Editing a minibinder against a bacterial carbonic anhydrase

The starting design was a 63-residue minibinder with three helices, set against carbonic anhydrase from Lacticaseibacillus saniviri. All structures here were computed, and every change in binding is a model's prediction, not a measurement.

Target: MKTIDTLEGLAMPELDYQHQNIWPNDFGQQQSPIALTDAIPADAIELAITQPWRINQEIDDATCIRLNGIGQTIIDAQPFQFQQAHFHAPAEHFVNSDVVAELHLVHQSAVGGLAVIGLPIYLGKANATFQSVLNHFERRHTTAIELELTTLLPSHGYLYHYIGSLTTPPLTEGVQWYLIDDKKLTVSPQQLAAYQASFVPNNREIQVRNHRRLLYQAFQIKERR

Starting binder: MKDYNKRVSEMTDEELVDLAKEFYVENFGFKPPPGIPKRSFIGYLRAYGTREQLEEVARLLRE

In silico complex, binder last:
Amino acid sequence: MKTIDTLEGLAMPELDYQHQNIWPNDFGQQQSPIALTDAIPADAIELAITQPWRINQEIDDATCIRLNGIGQTIIDAQPFQFQQAHFHAPAEHFVNSDVVAELHLVHQSAVGGLAVIGLPIYLGKANATFQSVLNHFERRHTTAIELELTTLLPSHGYLYHYIGSLTTPPLTEGVQWYLIDDKKLTVSPQQLAAYQASFVPNNREIQVRNHRRLLYQAFQIKERR
Amino acid sequence: MKDYNKRVSEMTDEELVDLAKEFYVENFGFKPPPGIPKRSFIGYLRAYGTREQLEEVARLLRE
Repeated sequence: MKTIDTLEGLAMPELDYQHQNIWPNDFGQQQSPIALTDAIPADAIELAITQPWRINQEIDDATCIRLNGIGQTIIDAQPFQFQQAHFHAPAEHFVNSDVVAELHLVHQSAVGGLAVIGLPIYLGKANATFQSVLNHFERRHTTAIELELTTLLPSHGYLYHYIGSLTTPPLTEGVQWYLIDDKKLTVSPQQLAAYQASFVPNNREIQVRNHRRLLYQAFQIKERR
Repeated sequence: MKDYNKRVSEMTDEELVDLAKEFYVENFGFKPPPGIPKRSFIGYLRAYGTREQLEEVARLLRE
């Protein structure tokens, strides 16, 4: 008999990314992902990670590897609970042609609003965190894993900020996106190939920006006291 | 109270929304934000599979 973890791994309708153009979209105009071009400089923002992003489950959700966990983040004075992380390969937001994948760190506020920190991933050195994810992956299963993702975030740099959507159905709008392209987050070609052996390309194509402002802002992670 | 023995093909739109909310939690790991229209939840279910796949998911979520 299959466990609930097995059934979640078999959460079996896999999204059809080959026909993503027919995904129902009742919102329509402020969709993600977008190209990160022609950004407008804006004031610096502060981030605080007040509870580290600790992962305790890895799930094959048929579309991607999902990492459930807990944590707390304050983004520009707004508190959020970290909920889960997942990967897309190829990447979703267009940063440049060298980006090969994208990590999403999904957060939800107390009133239900969504914020996602996106981390473009390049080819380069093997990544120990990503290797642990690959080592614990079991098709159609949920496994216990212990990871901390906070260290994947640089302590300072620049980010892109805009309002968009989930990139999968229901394509809900109102998502606050924060893309941090520090260019130092890499995986090896072998690690990328291992991920792609388990999943078809799971990226949504670029959506029309529709005159949305895309902000470019310095940030730093404040030490919590 | 929901009728968990009902087939997906027999569900009202309200019952489908309730199913979609359950599936959303299973699929995303968190509760859907407020203000998602009913039609978006129904479209969400249709994006993820055939009617037969949805019937199986509904059965498993009710166990």

The end of the binder's first helix made backbone hydrogen bonds to the target's Arg66 and Gln84. In the following loop, Phe30 lay against the target's Gln83, Gln84, Val106 and Leu114. The second helix covered the target's Asp26, Phe27, Pro169 and Pro170, while the third rested on its Leu7 and Pro13.

The first step, F28H/G49R, left predicted binding about the same. The binder's His28 kept the backbone hydrogen bond to the target's Gln84 but gave up phenylalanine's packing on Leu166 and Pro170, while Arg49 gained contact with the target's Pro13. The starting design remained the running best.

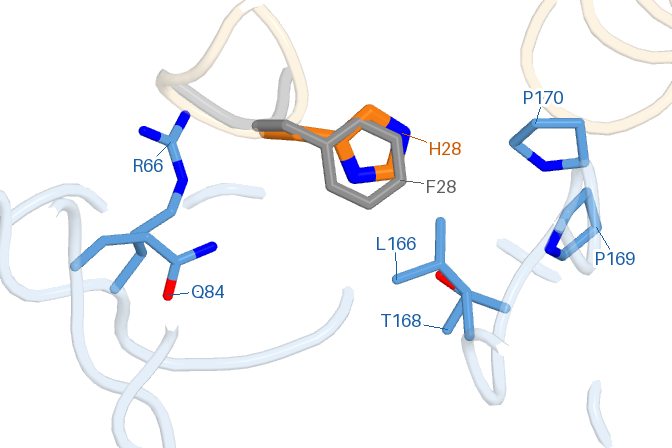
F28H near the target's Gln84, Leu166 and Pro170, with the old side chain gray, the new one orange and target residues blue. Only one of the repeated predictions is pictured each time, with dashes for its possible hydrogen bonds; the text goes by what most predictions agree on, which may be fewer bonds.

With R39L/L60M, the modelled interaction got much weaker, and the variant could not be placed reliably. The binder's Arg39 had formed a salt bridge with the target's Asp26, which leucine cannot do, and Leu60 had touched the target's Leu7. Either change could have mattered.

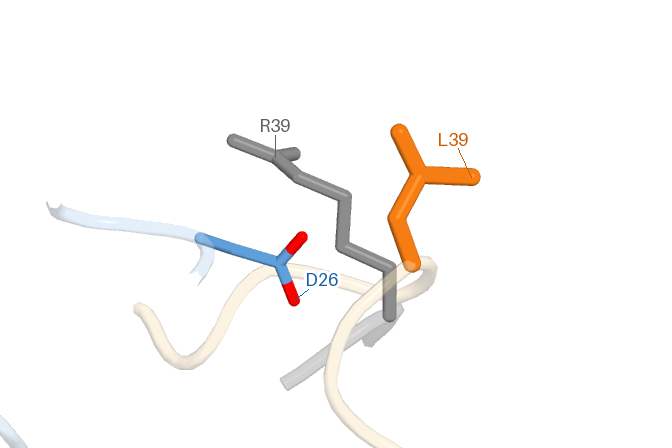
R39L beside the target's Asp26, with the variant laid onto the earlier design's pose.

F30L/P32E was predicted to weaken binding sharply, leaving no trustworthy pose. Leucine offers less flat surface than the ring that had covered the target's Val106 and Leu114. The binder's Pro32 had only grazed the target's Gln108, but it may have stiffened the loop.

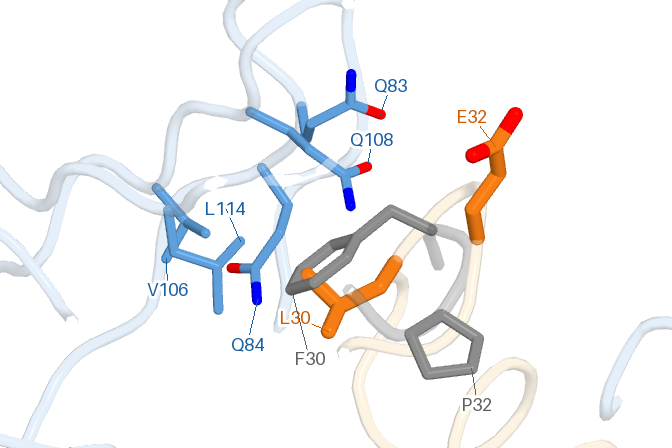
F30L and P32E near the target's Gln83, Gln84, Val106, Gln108 and Leu114.

Next came F30W/L60R, and the modelled interaction was far weaker, its geometry uncertain. Tryptophan may be too large for the binder's Phe30 site, though arginine also put a charge where Leu60 had met the target's nonpolar Leu7.

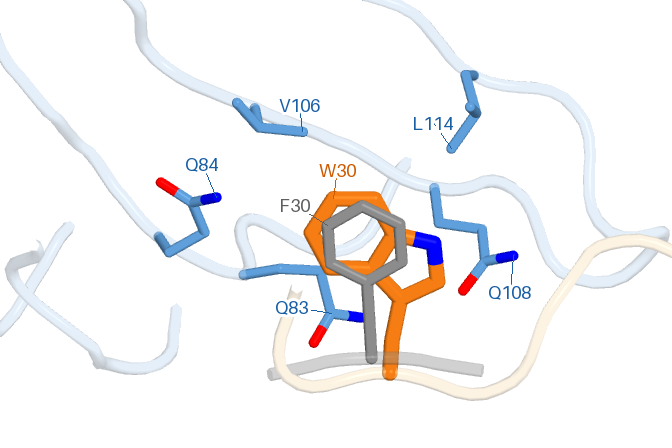
F30W near the target's Gln83, Gln84, Val106 and Leu114.

F28L/F30W/K31R also greatly weakened predicted binding, with no dependable placement. It changed three binder residues that had contacted the target's Gln84 or Gln108. A second loss with Trp30 cast suspicion on that bulky ring without isolating it.

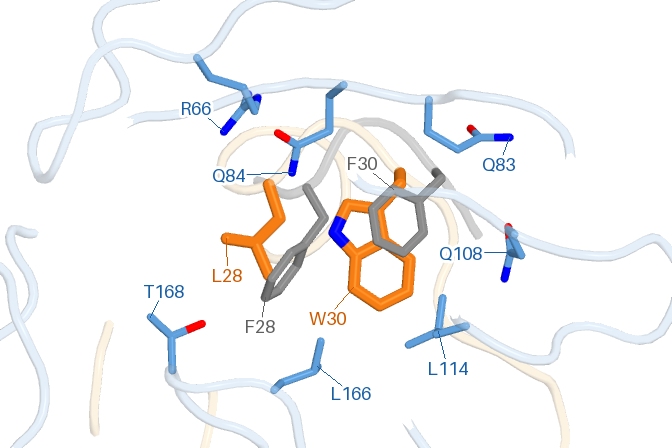
F30W and F28L near the target's Gln83, Gln84, Leu114 and Leu166.

R39D/S40D made the modelled interaction weaker and left the pose unresolved. The binder's Arg39 and Ser40 had both engaged the target's Asp26, so two new negative charges there probably brought repulsion.

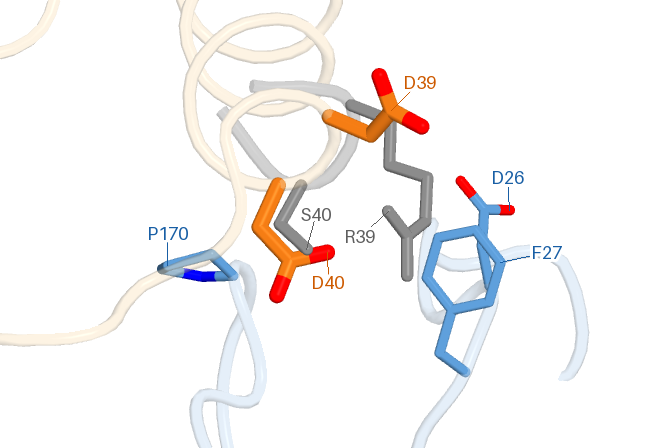
S40D and R39D near the target's Asp26, Phe27 and Pro170.

For N27F/P37S/S40G, the prediction was weaker binding, without a clear arrangement. The binder's Asn27 had bonded through its backbone to the target's Arg66, and Pro37 and Ser40 had leaned on the target's Phe27. Serine and glycine could have reduced that packing and loosened the chain.

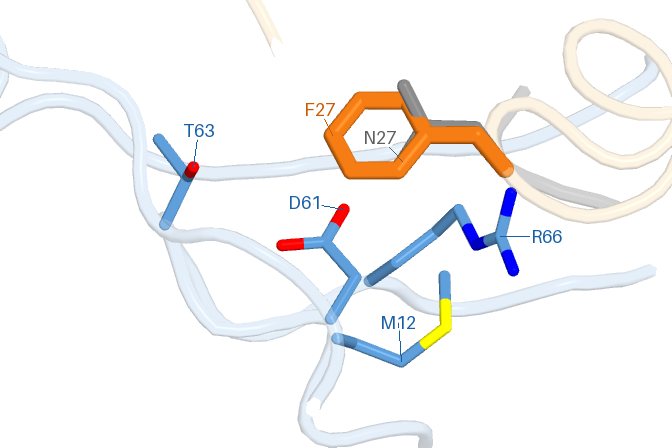
N27F near the target's Met12, Asp61 and Arg66.

The modelled interaction became much weaker with G29W/V57W, and no reliable complex emerged. The binder's Gly29 had only brushed the target's Arg66 and Gln83, but glycine permits turns that larger residues resist. A second bulky ring replaced Val57, which had rested on the target's Pro13.

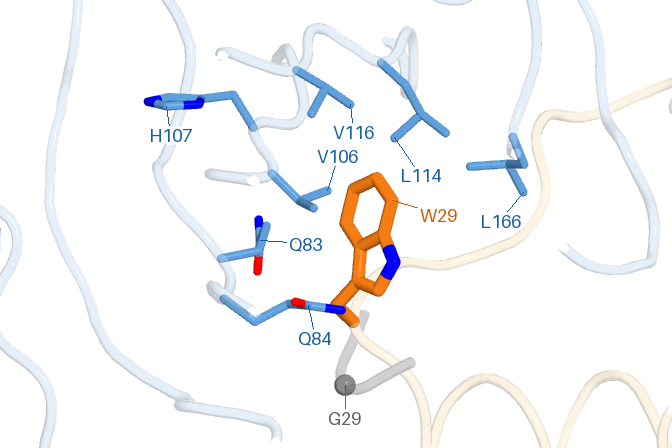
G29W near the target's Gln83, Gln84 and Val106, with the variant laid onto the earlier design's pose.

F28W/P33K/R39L was predicted to weaken binding greatly, again without a credible pose. It enlarged the ring beside the target's Leu166, replaced the proline on its Leu114 with a flexible, charged residue, and removed the arginine paired with its Asp26. The starting design was still the running best.

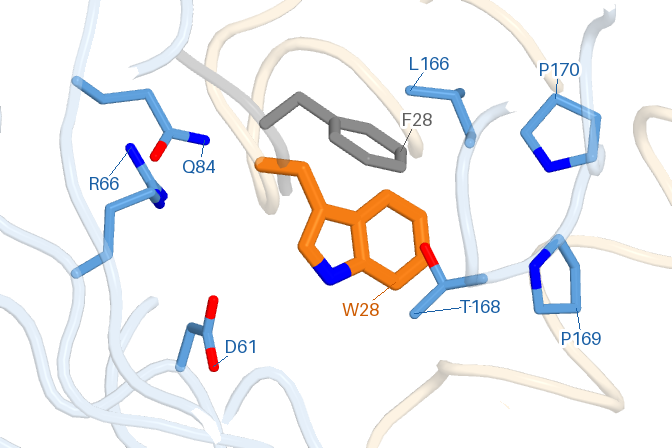
F28W near the target's Gln84, Leu166 and Pro170, with the variant laid onto the earlier design's pose.

With F30Y/L60Y, the modelled interaction got stronger, and both edits were carried forward. The binder's Tyr30 kept all of phenylalanine's partners, and Tyr60 packed on the target's Met12 where leucine had met Leu7. Unlike leucine or tryptophan, tyrosine preserves the six-membered ring's shape at position 30, and its hydroxyl may suit a patch edged by glutamines. Either tyrosine could have supplied the gain.

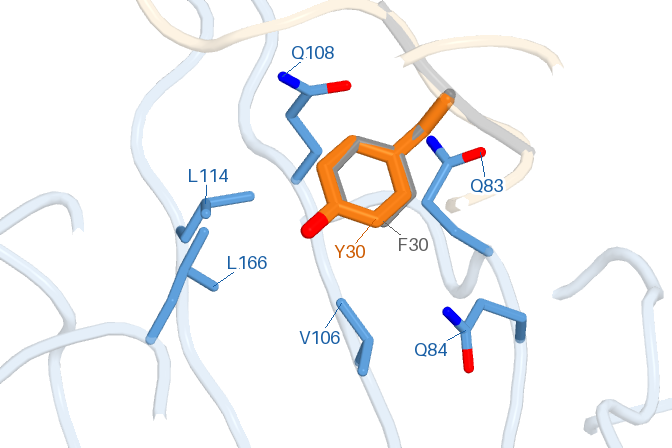
F30Y near the target's Gln83, Gln84, Val106 and Leu114.

E26L/F28Q was predicted to strengthen binding and became the running best. The binder's Glu26 had by now been touching the target's Met12; leucine kept that contact and the backbone bond to Arg66 and added Leu7, plausibly a better match for these oily neighbours. Gln28 held the backbone bond to the target's Gln84 but lost the ring's packing. Elsewhere, the binder's Gly49 gained a backbone bond with the target's Glu14, and Ile36 left the target's Thr172.

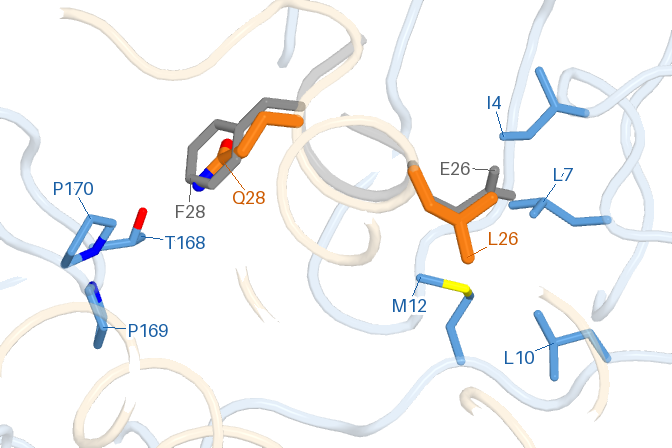
F28Q and E26L near the target's Leu7, Met12, Pro169 and Pro170.

L16K/K31R/T50D strengthened the modelled interaction further, and all three edits stayed. The binder's Arg31 retained lysine's backbone bond to the target's Gln108, packed against that residue and hydrogen-bonded to the backbone of Ala110. Arginine's broad, donor-rich tip is a likely contributor, since positions 16 and 50 made no lasting target contact before or after. Other contacts shifted too: the binder's Ile36 returned to the target's Thr172, Tyr60 bonded to its Thr6, and Gly49 lost its backbone bond.

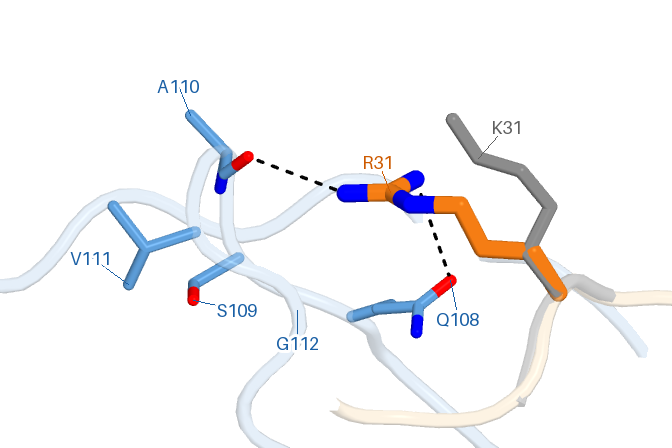
K31R near the target's Gln108, Ser109 and Ala110.

N27L/G49R weakened predicted binding and was set aside. The binder's Leu27 kept asparagine's contacts with the target's Met12 and Arg66, while Arg49 gained a backbone bond with the target's Glu14 and packing on Asp16. Further contacts appeared nearby, so the contacts do not explain the loss.

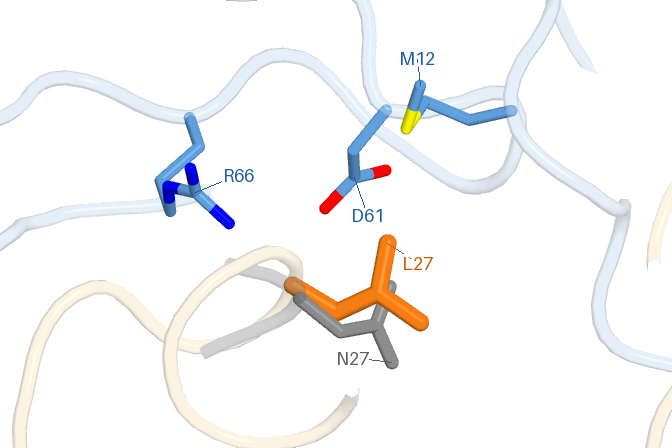
N27L near the target's Met12, Asp61 and Arg66.

Y24F/Q28H/G49R made the modelled interaction stronger and became the running best. Without its hydroxyl, the binder's Phe24 touched the target's Leu166 as well as Pro170. His28 kept the Gln84 bond and added one to the target's Pro169 backbone. Arg49, replacing a glycine without steady contacts, formed a salt bridge with the target's Asp16 and a hydrogen bond to His19. Having also appeared in neutral and weaker variants, that arginine may depend on its surroundings.

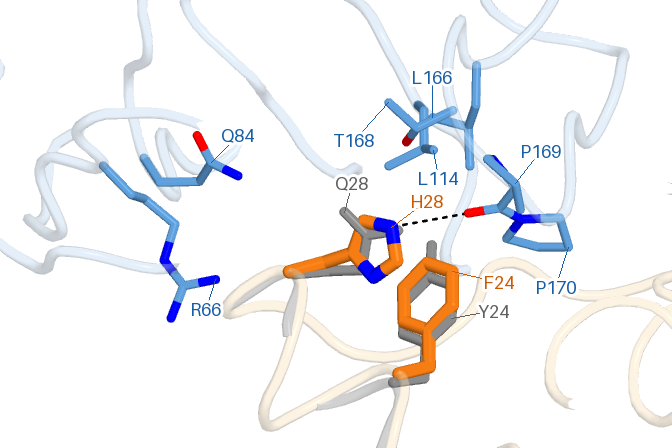
Q28H and Y24F near the target's Gln84, Leu166, Pro169 and Pro170.

F23Y/P33L/Q53V was predicted to weaken binding heavily, and its placement was uncertain. The binder's Phe23 had covered the target's Met12 and Pro13, Pro33 its Leu114, and Gln53 its Ala11 and Pro13. A hydroxyl on a nonpolar patch, a looser loop or a shorter side chain could each have been costly.

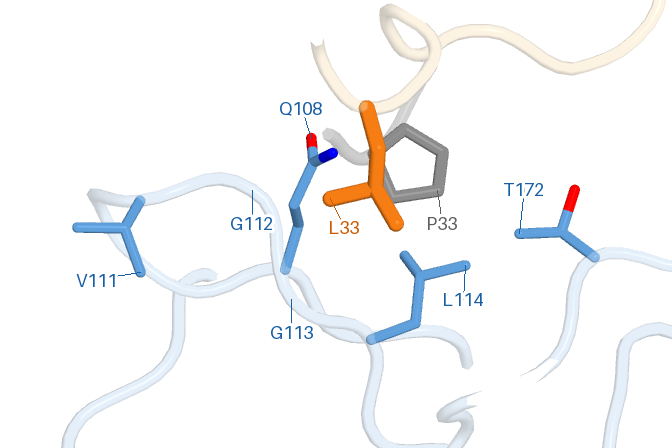
P33L near the target's Gly112, Gly113 and Leu114.

With R46N/A47I/Y48A, the modelled interaction got weaker. The binder's Ile47 added the target's Leu15 to alanine's contact with Pro169, but Ala48 kept only Pro13 of the Pro13–Leu15 stretch that tyrosine had covered. Position 46 lost a faint touch on the target's Pro24, and the binder's Phe23 and Asn27 left the target's Met12. The lost packing probably outweighed the additions, and the edits were dropped.

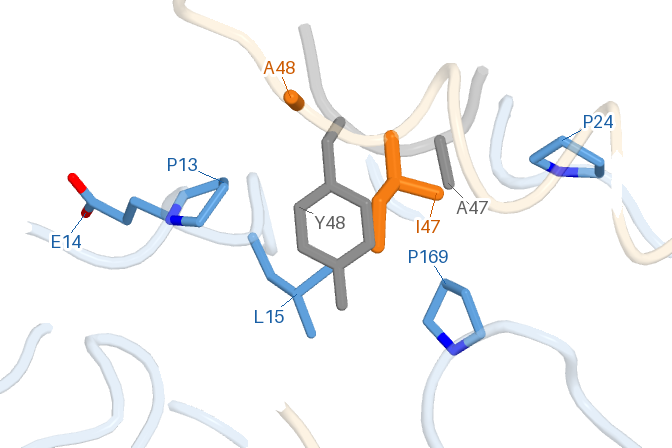
A47I and Y48A near the target's Pro13, Glu14, Leu15 and Pro169.

P33V/Y44L/Q53Y made predicted binding far weaker. The binder's Val33 touched the target's Gly112 as well as Leu114, and Tyr53 added a bond to its Ala11 backbone. However, Leu44 reached only Pro169 where tyrosine had also covered Pro170, the binder's Pro34 left Gly112, and Phe23 and Asn27 again left Met12. The new contacts may have come at the expense of the overall fit.

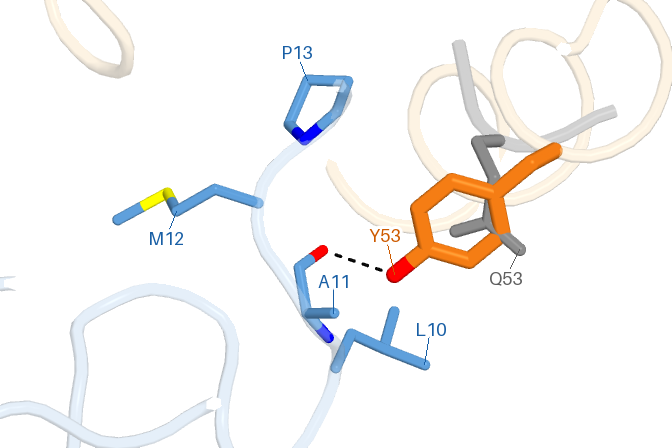
Q53Y near the target's Leu10, Ala11, Met12 and Pro13.

The best design overall was the one reached with Y24F/Q28H/G49R. Relative to the start it carried L16K/Y24F/E26L/F28H/F30Y/K31R/G49R/T50D/L60Y, with a confidently modelled interface and much stronger predicted binding.

Final binder: MKDYNKRVSEMTDEEKVDLAKEFFVLNHGYRPPPGIPKRSFIGYLRAYRDREQLEEVARYLRE

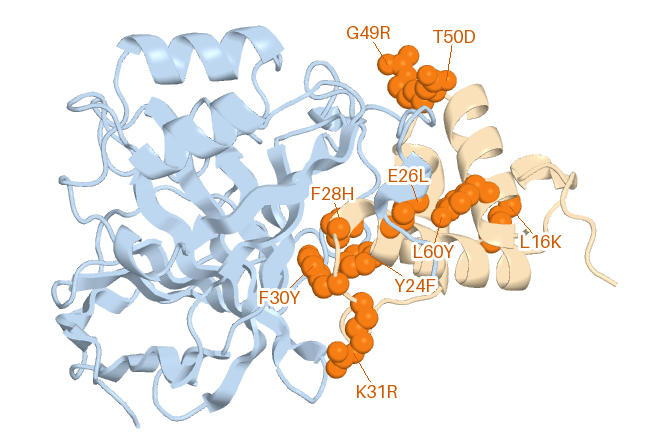
The final complex, with the target pale blue, the binder pale orange and side chains that differ from the start as orange spheres.

For this target, the predictions favor broad nonpolar coverage, although the grouped edits leave individual contributions uncertain. On the binder, that means tyrosine or phenylalanine at 30 against the target's Val106 and Leu114, and Phe24 and Tyr44 over its Leu166, Pro169 and Pro170. The binder's Phe23, Leu26, Tyr48 and Tyr60 cover the target's N-terminal stretch through Leu15.

Polar contacts complete the favored pattern: backbone bonds from binder positions 26 to 28 to the target's Arg66 and Gln84, His28 toward its Pro169, and Arg31 toward its Ala110. The binder's Arg49 pairs with the target's Asp16, and Arg39 and Ser40 sit by its Asp26, though the final model lacked the original salt bridge there. The predictions argue against acids facing that aspartate, leucine or tryptophan at binder position 30, shrinking Tyr44 or Tyr48, and replacing Asn27, Gly29 or the loop prolines.